# Shaping a nanobody against a plasmid stabilization protein

The surface this nanobody covers lies at the C-terminal end of a plasmid stabilization protein from Xanthomonadaceae: a short helix and its flanking loops, where an aspartate sits among hydrophobic side chains. All structures and binding outcomes here are computed, and none has been checked by experiment.

Target sequence: MRVYWPPSAHAKPLEIQAYLKEHVPAMAKAVTVALARRALELGHSPAMGRALPRYAPAEVRELLERPYRLIYRVTPTQVDILTVLHYRQLMPSDLTDLQTLSAFGLV

Starting nanobody: QVQLVESGGGLVQAGGSLRLSCAASGSIPRRNLMGWYRQAPGKQRELVATIASDGRAKYADSVKGRFTISRDNAKNTVYLQMNSLKPEDTAVYYCRHFAVVRGNILSYWGQGTQVTVSS

In silico complex, binder last:
């Protein structure tokens, strides 16, 4: 199954890497590689993350890569990466807010 | 806390134009998102247009090419220029402000302003 990174979602690992490069440079590349590897696993195992029933009927799930979470949506044809959040960040209240905030990089 | 004051609604003939304003005051975070939503009678509230503090904007398909969202960061005010208005644009228009502060999503709504488009 195809794994798609919209531009706003693709920017999130780069923002994390830039922050880490300034503060913990030894870890900056490893985080990006780990997130990319975890996202590729979704291509053959789209149900491996925990379902987030708040966003039903859309199938939205989270996949842990501590301290981050890949937030993604499963469609009939592909996996769409919505964003990457720190595990302590709060989730938006509904799907419209999740989509709007992620498209502008606020989540 | 953010307070939002909307203005500019009214009655207009089809094909006409209106400009909505939404002034934000209070503690306004540097990274924020402002937008316009609308709700027609008997319908769910829908997103119309959104603009980030850096000026990036997105529009609902139903208003693309007719509506333009803009902002003046010095005044903390967002505008919606509505051109080529149609009767189906009739709704209460709401301003909304989003910000992320220390990982929390804060959201505020205006009181709404009525837009009525007659044929």
């Amino acid at each position: 199954m195809r794994v798609y990174w919209p531009p706003s979602a693709h920017a999130k690992p780069l923002e994390i890497q830039a922050y880490l490069k300034e503060h913990v440079p030894a870890m900056a590349k490893a985080v990006t590689v780990a997130l990319a590897r975890r996202a590729l696993e979704l291509g053959h195992s789209p149900a491996m993350g925990r379902a987030l029933p708040r966003y039903a009927p859309a199938e939205v799930r989270e996949l842990l890569e501590r301290p981050y979470r890949l937030i993604y949506r499963v469609t009939p044809t592909q996996v769409d990466i919505l964003t990457v959040l720190h595990y302590r960040q709060l989730m938006p209240s509904d799907l419209t807010d999740l989509q709007t905030l992620s498209a502008f990089g606020l989540v | 806390q953010v307070q939002l004051v909307e203005s500019g609604g009214g009655l207009v003939q089809a094909g006409g134009s209106l400009r909505l304003s939404c002034a934000a005051s209070g503690s306004i975070p540097r990274r924020n998102l402002m937008g316009w939503y609308r709700q027609a009678p008997g319908k769910q509230r829908e997103l119309v247009a959104t603009i980030a503090s850096d000026g990036r904007a997105k529009y609902a398909d139903s208003v693309k090419g007719r509506f333009t969202i803009s902002r003046d960061n010095a005044k903390n005010t967002v505008y919606l220029q509505m051109n080529s208005l149609k009767p189906e644009d009739t709704a209460v228009y709401y301003c909304r402000h989003f910000a992320v502060v220390r990982g929390n999503i804060l959201s505020y709504w205006g009181q709404g302003t009525q837009v009525t488009v007659s044929s």

Residues are numbered sequentially along each chain, not by an antibody scheme. Of the nanobody's binding loops, CDR1 and CDR2 gather around target Phe104, while CDR3 reaches across target Asp97 and Leu101 to the neighbouring loops. Each mutant swaps nanobody residues in the baseline, the best design so far.

## 1. Ala57Ser

What does Ala57Ser do in CDR2? Predicted binding is essentially unchanged, and the baseline stays. Both side chains only graze target Phe104, so the added hydroxyl probably has little to act on.

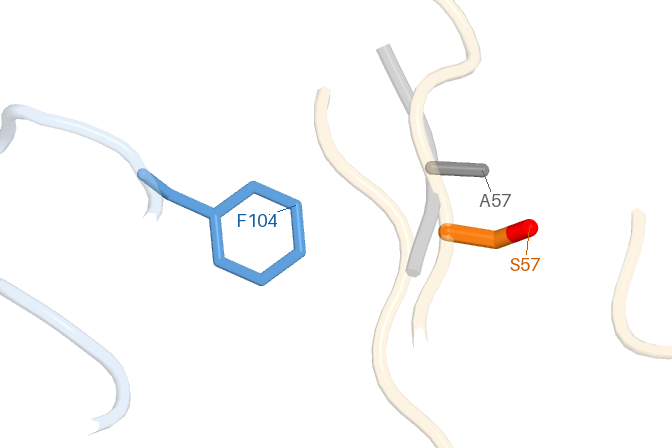
Ala57Ser beside target Phe104, with the old side chain gray, the new one orange and the target blue. The close-ups each come from a single predicted structure, whose polar contacts are dashed; the text follows the consensus of the predictions, so the two can differ.

## 2. Ala57Thr/Ile105Leu

How does Ala57Thr/Ile105Leu, spanning CDR2 and CDR3, fare? Predicted binding is weaker. In the baseline, Ile105 rests against target Pro92, Leu101 and Val107, but the mutant cannot be placed reliably. Isoleucine's branching may suit that patch, though neither swap is tested alone.

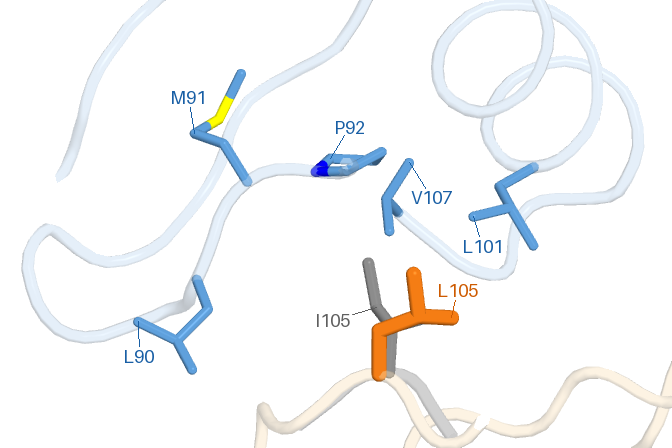
Ile105Leu near target Pro92, Leu101 and Val107.

## 3. Ala52Pro/Asn104Leu

What about Ala52Pro/Asn104Leu, in the same loops? The calculation strongly disfavors it and finds no dependable arrangement. Nanobody Ala52 normally meets target Phe104, and nanobody Asn104 meets target Leu90. Proline might distort CDR2, but either swap could be responsible.

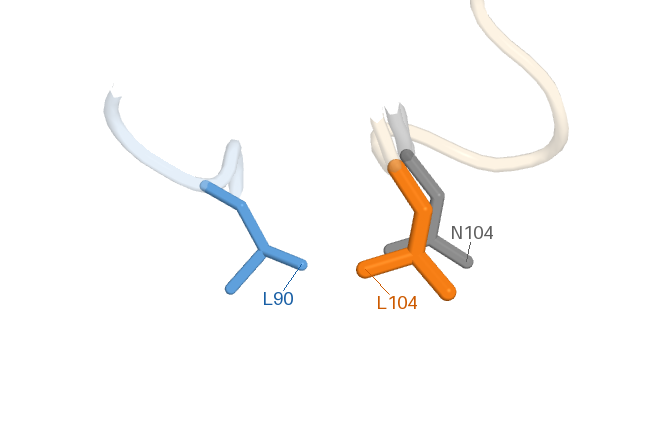
Asn104Leu near target Leu90, overlaid on the baseline's pose.

## 4. Phe98Gln

What happens when Phe98Gln trades a ring for an amide in CDR3? Predicted binding is improved, making this the baseline. The ring lay against target Asp97 and Leu101; glutamine keeps the leucine contact and hydrogen-bonds to the aspartate. A polar partner probably suits that charge better, even though CDR3 contacts with target Leu90 and Val107 are lost.

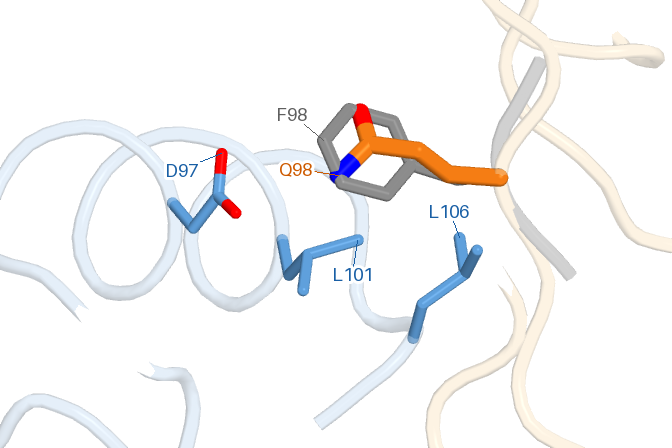
Phe98Gln with target Asp97, Leu101 and Leu106.

## 5. Ile105Glu

How does an acid do in CDR3, through Ile105Glu? It is expected to reduce affinity. Glutamate still touches target Leu101, but loses target Pro92 and brings its negative charge near target Asp97, which likely repels it.

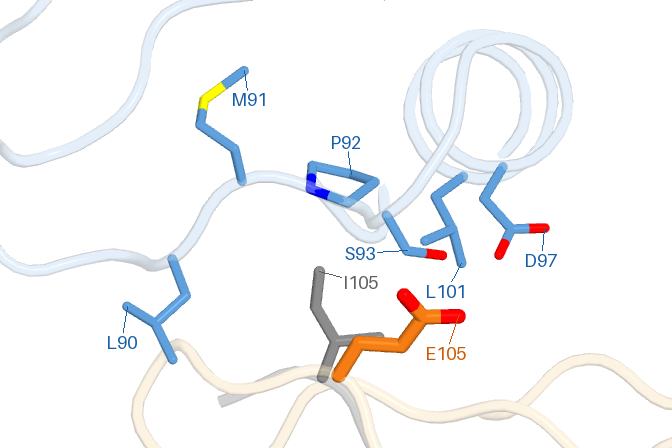
Ile105Glu near target Pro92, Asp97 and Leu101.

## 6. Thr50Ser/Ala57Arg

What follows from Thr50Ser/Ala57Arg in CDR2? Predicted binding is about the same, so neither swap is kept. Serine contacts target Phe104 as threonine does, and arginine merely brushes it. Nanobody Lys58 gains a contact with target Ala103, without evident benefit.

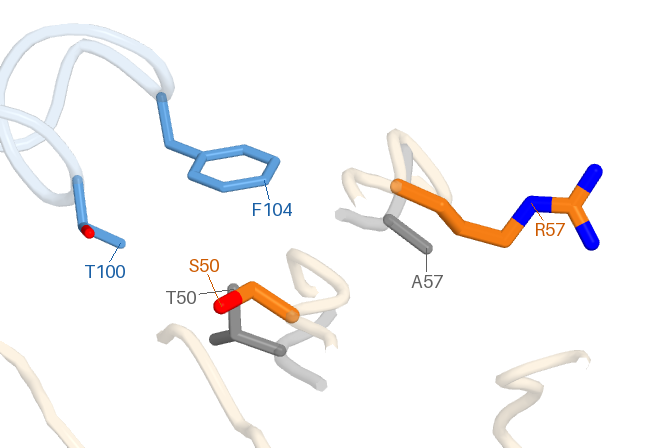
Thr50Ser/Ala57Arg with target Thr100 and Phe104.

## 7. Val100Thr

What does Val100Thr bring to CDR3? It leaves predicted binding roughly level and is not retained. Packing against target Leu106 gives way to a hydrogen bond with that residue's backbone, while nanobody Ile105 regains target Val107. The exchange appears even.

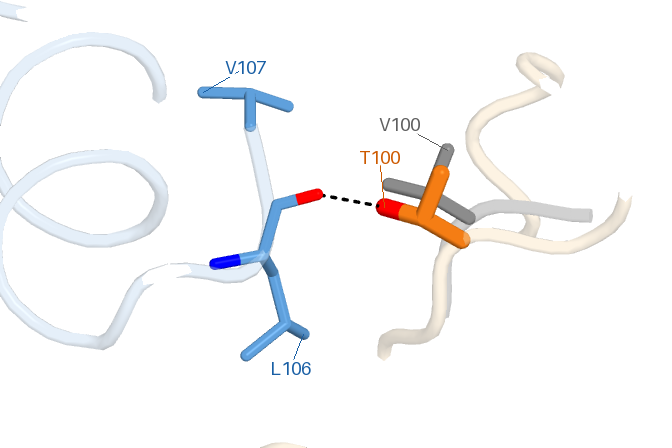
Val100Thr beside target Leu106 and Val107.

## 8. Thr50Val/Arg96Tyr

Where does Thr50Val/Arg96Tyr lead? Predicted binding is much weaker, with no trustworthy pose. In the baseline, Thr50 in CDR2 touches target Phe104, and Arg96 in CDR3 forms a salt bridge with target Asp97. Losing that charge pair is a plausible cause, although valine may contribute.

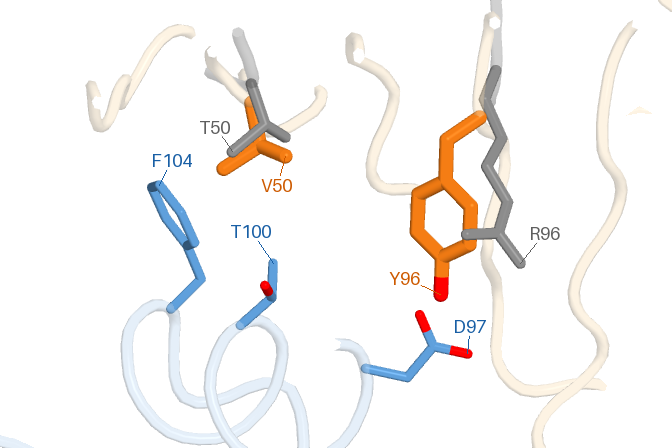
Thr50Val/Arg96Tyr with target Asp97, Thr100 and Phe104.

## 9. Arg56Lys

What if Arg56Lys exchanges one positive residue for another in CDR2? It is predicted to impair binding severely, leaving the pose uncertain. Arginine lies against target Phe104 and hydrogen-bonds to its backbone. Its flat guanidinium group may offer a fit that lysine cannot copy.

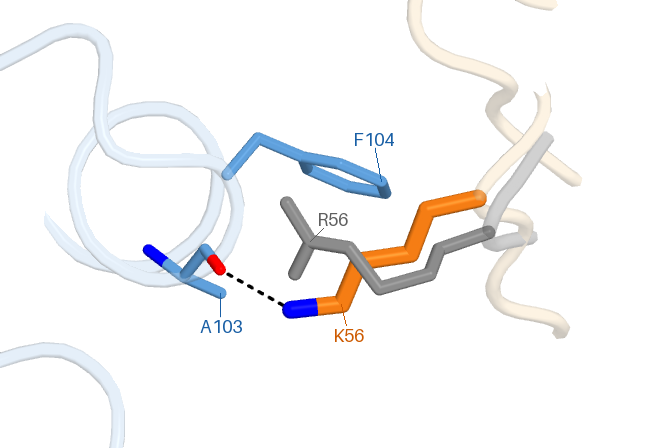
Arg56Lys beside target Ala103 and Phe104.

## 10. Leu33Phe

How does CDR1 respond to Leu33Phe? Predicted binding is sharply reduced. Leucine nestles against target Phe104 and Leu106, where a ring may be too bulky, though the mutant's model is too uncertain to confirm this.

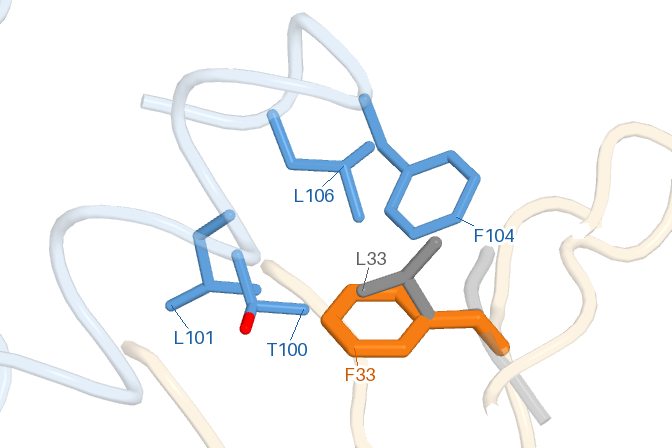
Leu33Phe among target Leu101, Phe104 and Leu106.

## 11. Gln98Arg

What does a positive charge from Gln98Arg do in CDR3? It is expected to reduce affinity greatly. The hydrogen bond to target Asp97 becomes a salt bridge and contact with target Leu101 remains, so the contacts do not explain the loss.

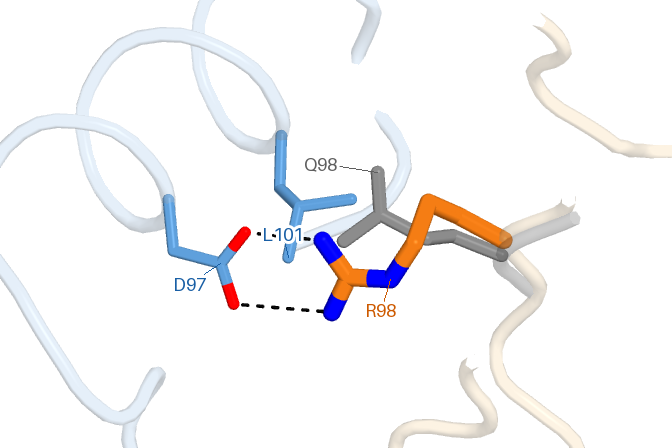
Gln98Arg with target Asp97 and Leu101.

## 12. Leu33Tyr

And Leu33Tyr in CDR1? This mutant is heavily disfavored by the calculation and lacks a reliable pose. As with phenylalanine, a ring probably overfills leucine's space beside target Phe104 and Leu106.

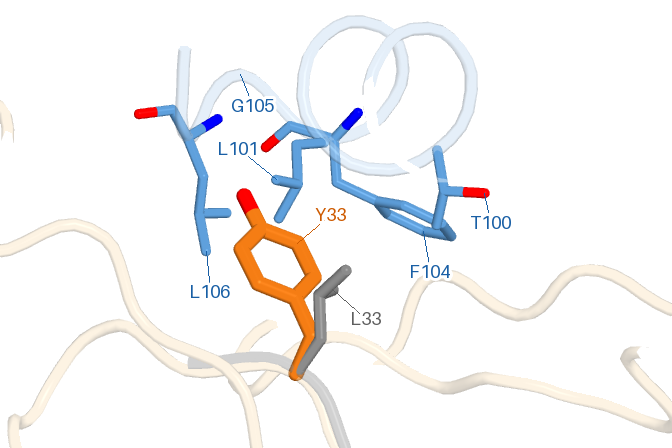
Leu33Tyr near target Phe104 and Leu106, overlaid on the baseline's pose.

## 13. Arg56Tyr/Arg96His

What comes of Arg56Tyr/Arg96His, across CDR2 and CDR3? Predicted binding is far weaker, and the placement is unclear. The swaps remove the arginines that engage target Phe104 and Asp97, respectively; either loss could matter.

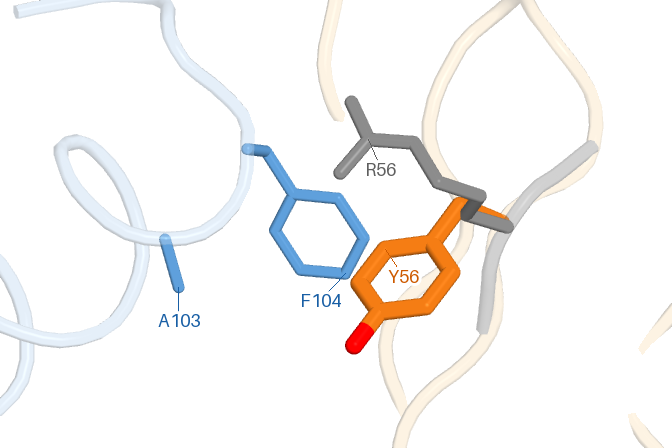
Arg56Tyr near target Ala103 and Phe104, overlaid on the baseline's pose.

## 14. Thr50Arg

How does Thr50Arg fare in CDR2? It is predicted to impair binding greatly, and no convincing complex emerges. Threonine and serine both fit against target Phe104, suggesting a space too tight for a long, charged side chain.

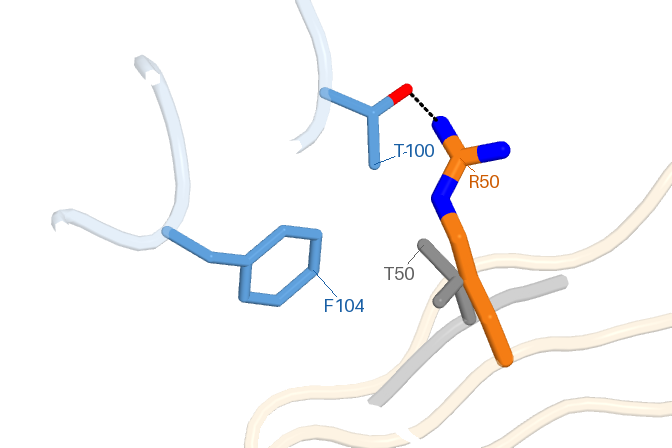
Thr50Arg beside target Thr100 and Phe104.

## 15. Leu33Ile/Ser53Arg

What does Leu33Ile/Ser53Arg do across CDR1 and CDR2? It is expected to enhance affinity, and both swaps enter the baseline. Isoleucine keeps leucine's contacts with target Phe104 and Leu106, while position 53 has no lasting target contact before or after. Nanobody Thr50 now reaches target Thr100 and nanobody Lys58 reaches target Ala103, though nanobody Arg56 loses its hydrogen bond. The helix may sit more snugly, but neither swap can take sole credit.

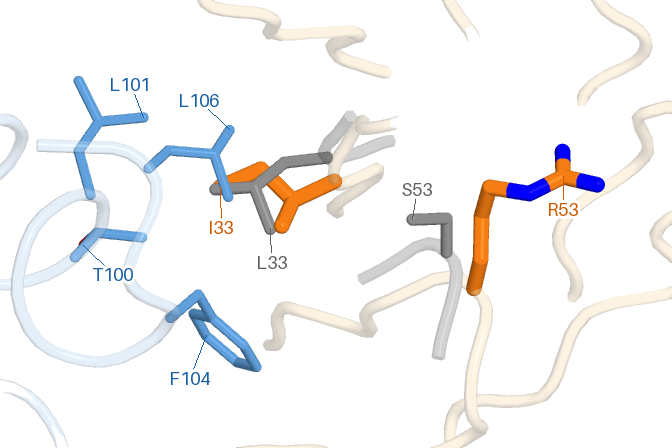
Leu33Ile/Ser53Arg with target Thr100, Phe104 and Leu106.

## 16. Arg56Asp/Gln98Glu

What if Arg56Asp/Gln98Glu puts acids into CDR2 and CDR3? Predicted binding is greatly reduced, without a settled pose. Aspartate may miss arginine's contact with target Phe104, and glutamate could repel target Asp97, glutamine's partner. The two effects cannot be separated.

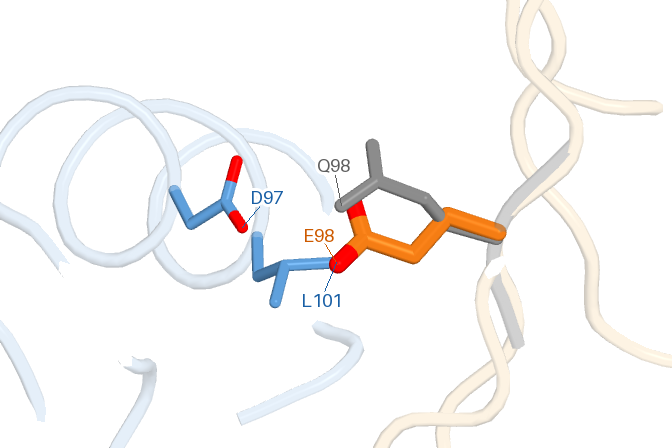
Gln98Glu near target Asp97 and Leu101, overlaid on the baseline's pose.

## 17. Ile105Tyr

How does Ile105Tyr play out in CDR3? The calculation disfavors it. Tyrosine keeps target Pro92 and Leu101, adds target Leu90, Met91 and Val107, and hydrogen-bonds to the Leu90 backbone. However, nanobody Gly103 loses its own backbone hydrogen bond to Leu90, which may outweigh the extra packing.

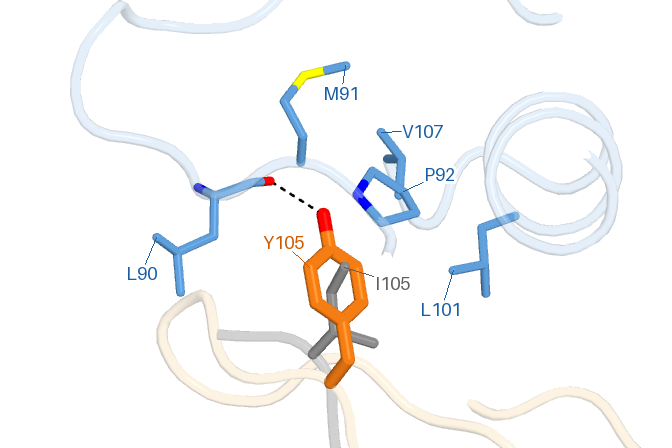
Ile105Tyr among target Leu90, Met91, Pro92, Leu101 and Val107.

## 18. Gly103Pro

What is the effect of Gly103Pro in CDR3? Predicted binding is stronger, and the mutant becomes the baseline. The backbone pairing with target Leu90 survives, joined by a hydrogen bond from proline's backbone to target Gln89. Proline is far less flexible than glycine and may hold the loop in a suitable shape.

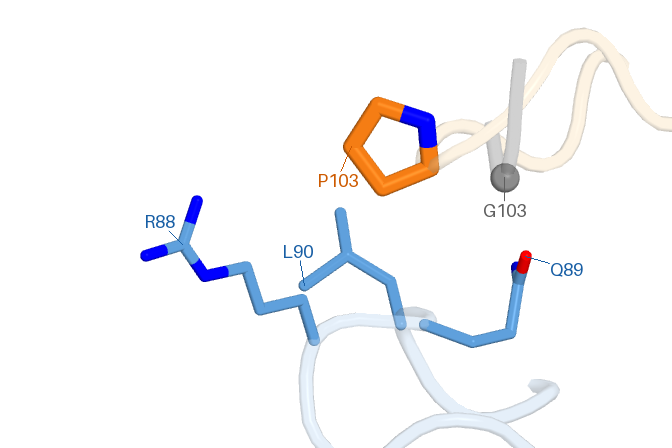
Gly103Pro beside target Arg88, Gln89 and Leu90.

## 19. Gln98Val

What happens with Gln98Val in CDR3? Predicted binding is much weaker. Valine touches target Asp97 and Leu101 but cannot make glutamine's hydrogen bond, and CDR1 loses contacts with target Gly105 and Leu106. Gains elsewhere, at target Thr96, Thr100 and the Phe104 backbone, apparently fail to compensate.

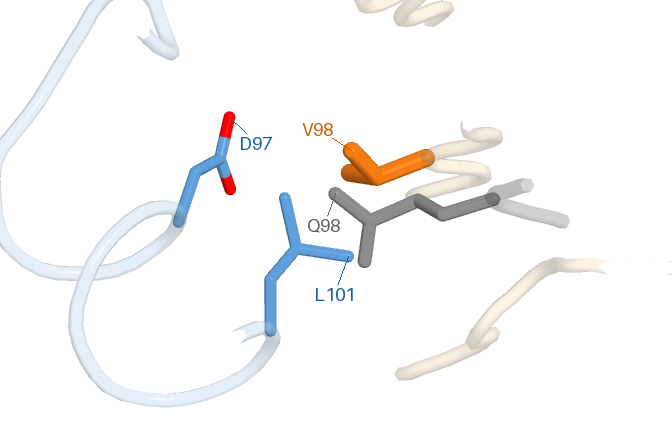
Gln98Val with target Asp97 and Leu101.

## What this target wants from a binder

The best design carries Leu33Ile/Ser53Arg/Phe98Gln/Gly103Pro. Its predicted binding is far stronger than the starting nanobody's, and its interface is modelled with confidence.

Final sequence: QVQLVESGGGLVQAGGSLRLSCAASGSIPRRNIMGWYRQAPGKQRELVATIARDGRAKYADSVKGRFTISRDNAKNTVYLQMNSLKPEDTAVYYCRHQAVVRPNILSYWGQGTQVTVSS

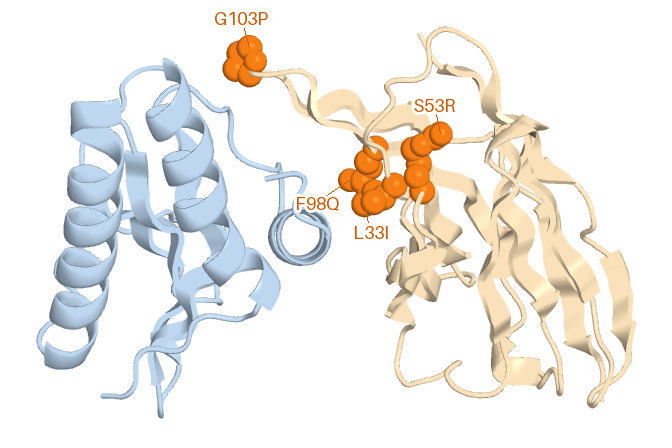
The final complex, with the target pale blue, the nanobody pale orange and the changed side chains as orange spheres.

Around target Phe104, the predictions favor a close-fitting cradle: aliphatic Ile33, small residues at nanobody positions 50 and 52, and the long side chains of Arg56 and Lys58. Nearby, nanobody Arg31 hydrogen-bonds to the backbone of target Gly105. Nanobody position 57 appears tolerant, and position 100 accepts valine or threonine.

At target Asp97, they favor a salt bridge from nanobody Arg96 and a neutral hydrogen-bonding partner in Gln98. Along the target loop from Gln89 to Pro92, they favor backbone hydrogen bonds from nanobody Pro103 and compact hydrophobic packing from Ile105.

The calculation disfavors aromatic rings at nanobody position 33, arginine at 50, even lysine at 56, arginine or valine at 98, and glutamate or tyrosine at 105. An extra contact or salt bridge does not by itself mean stronger predicted binding, so weigh each against the fit it might disturb.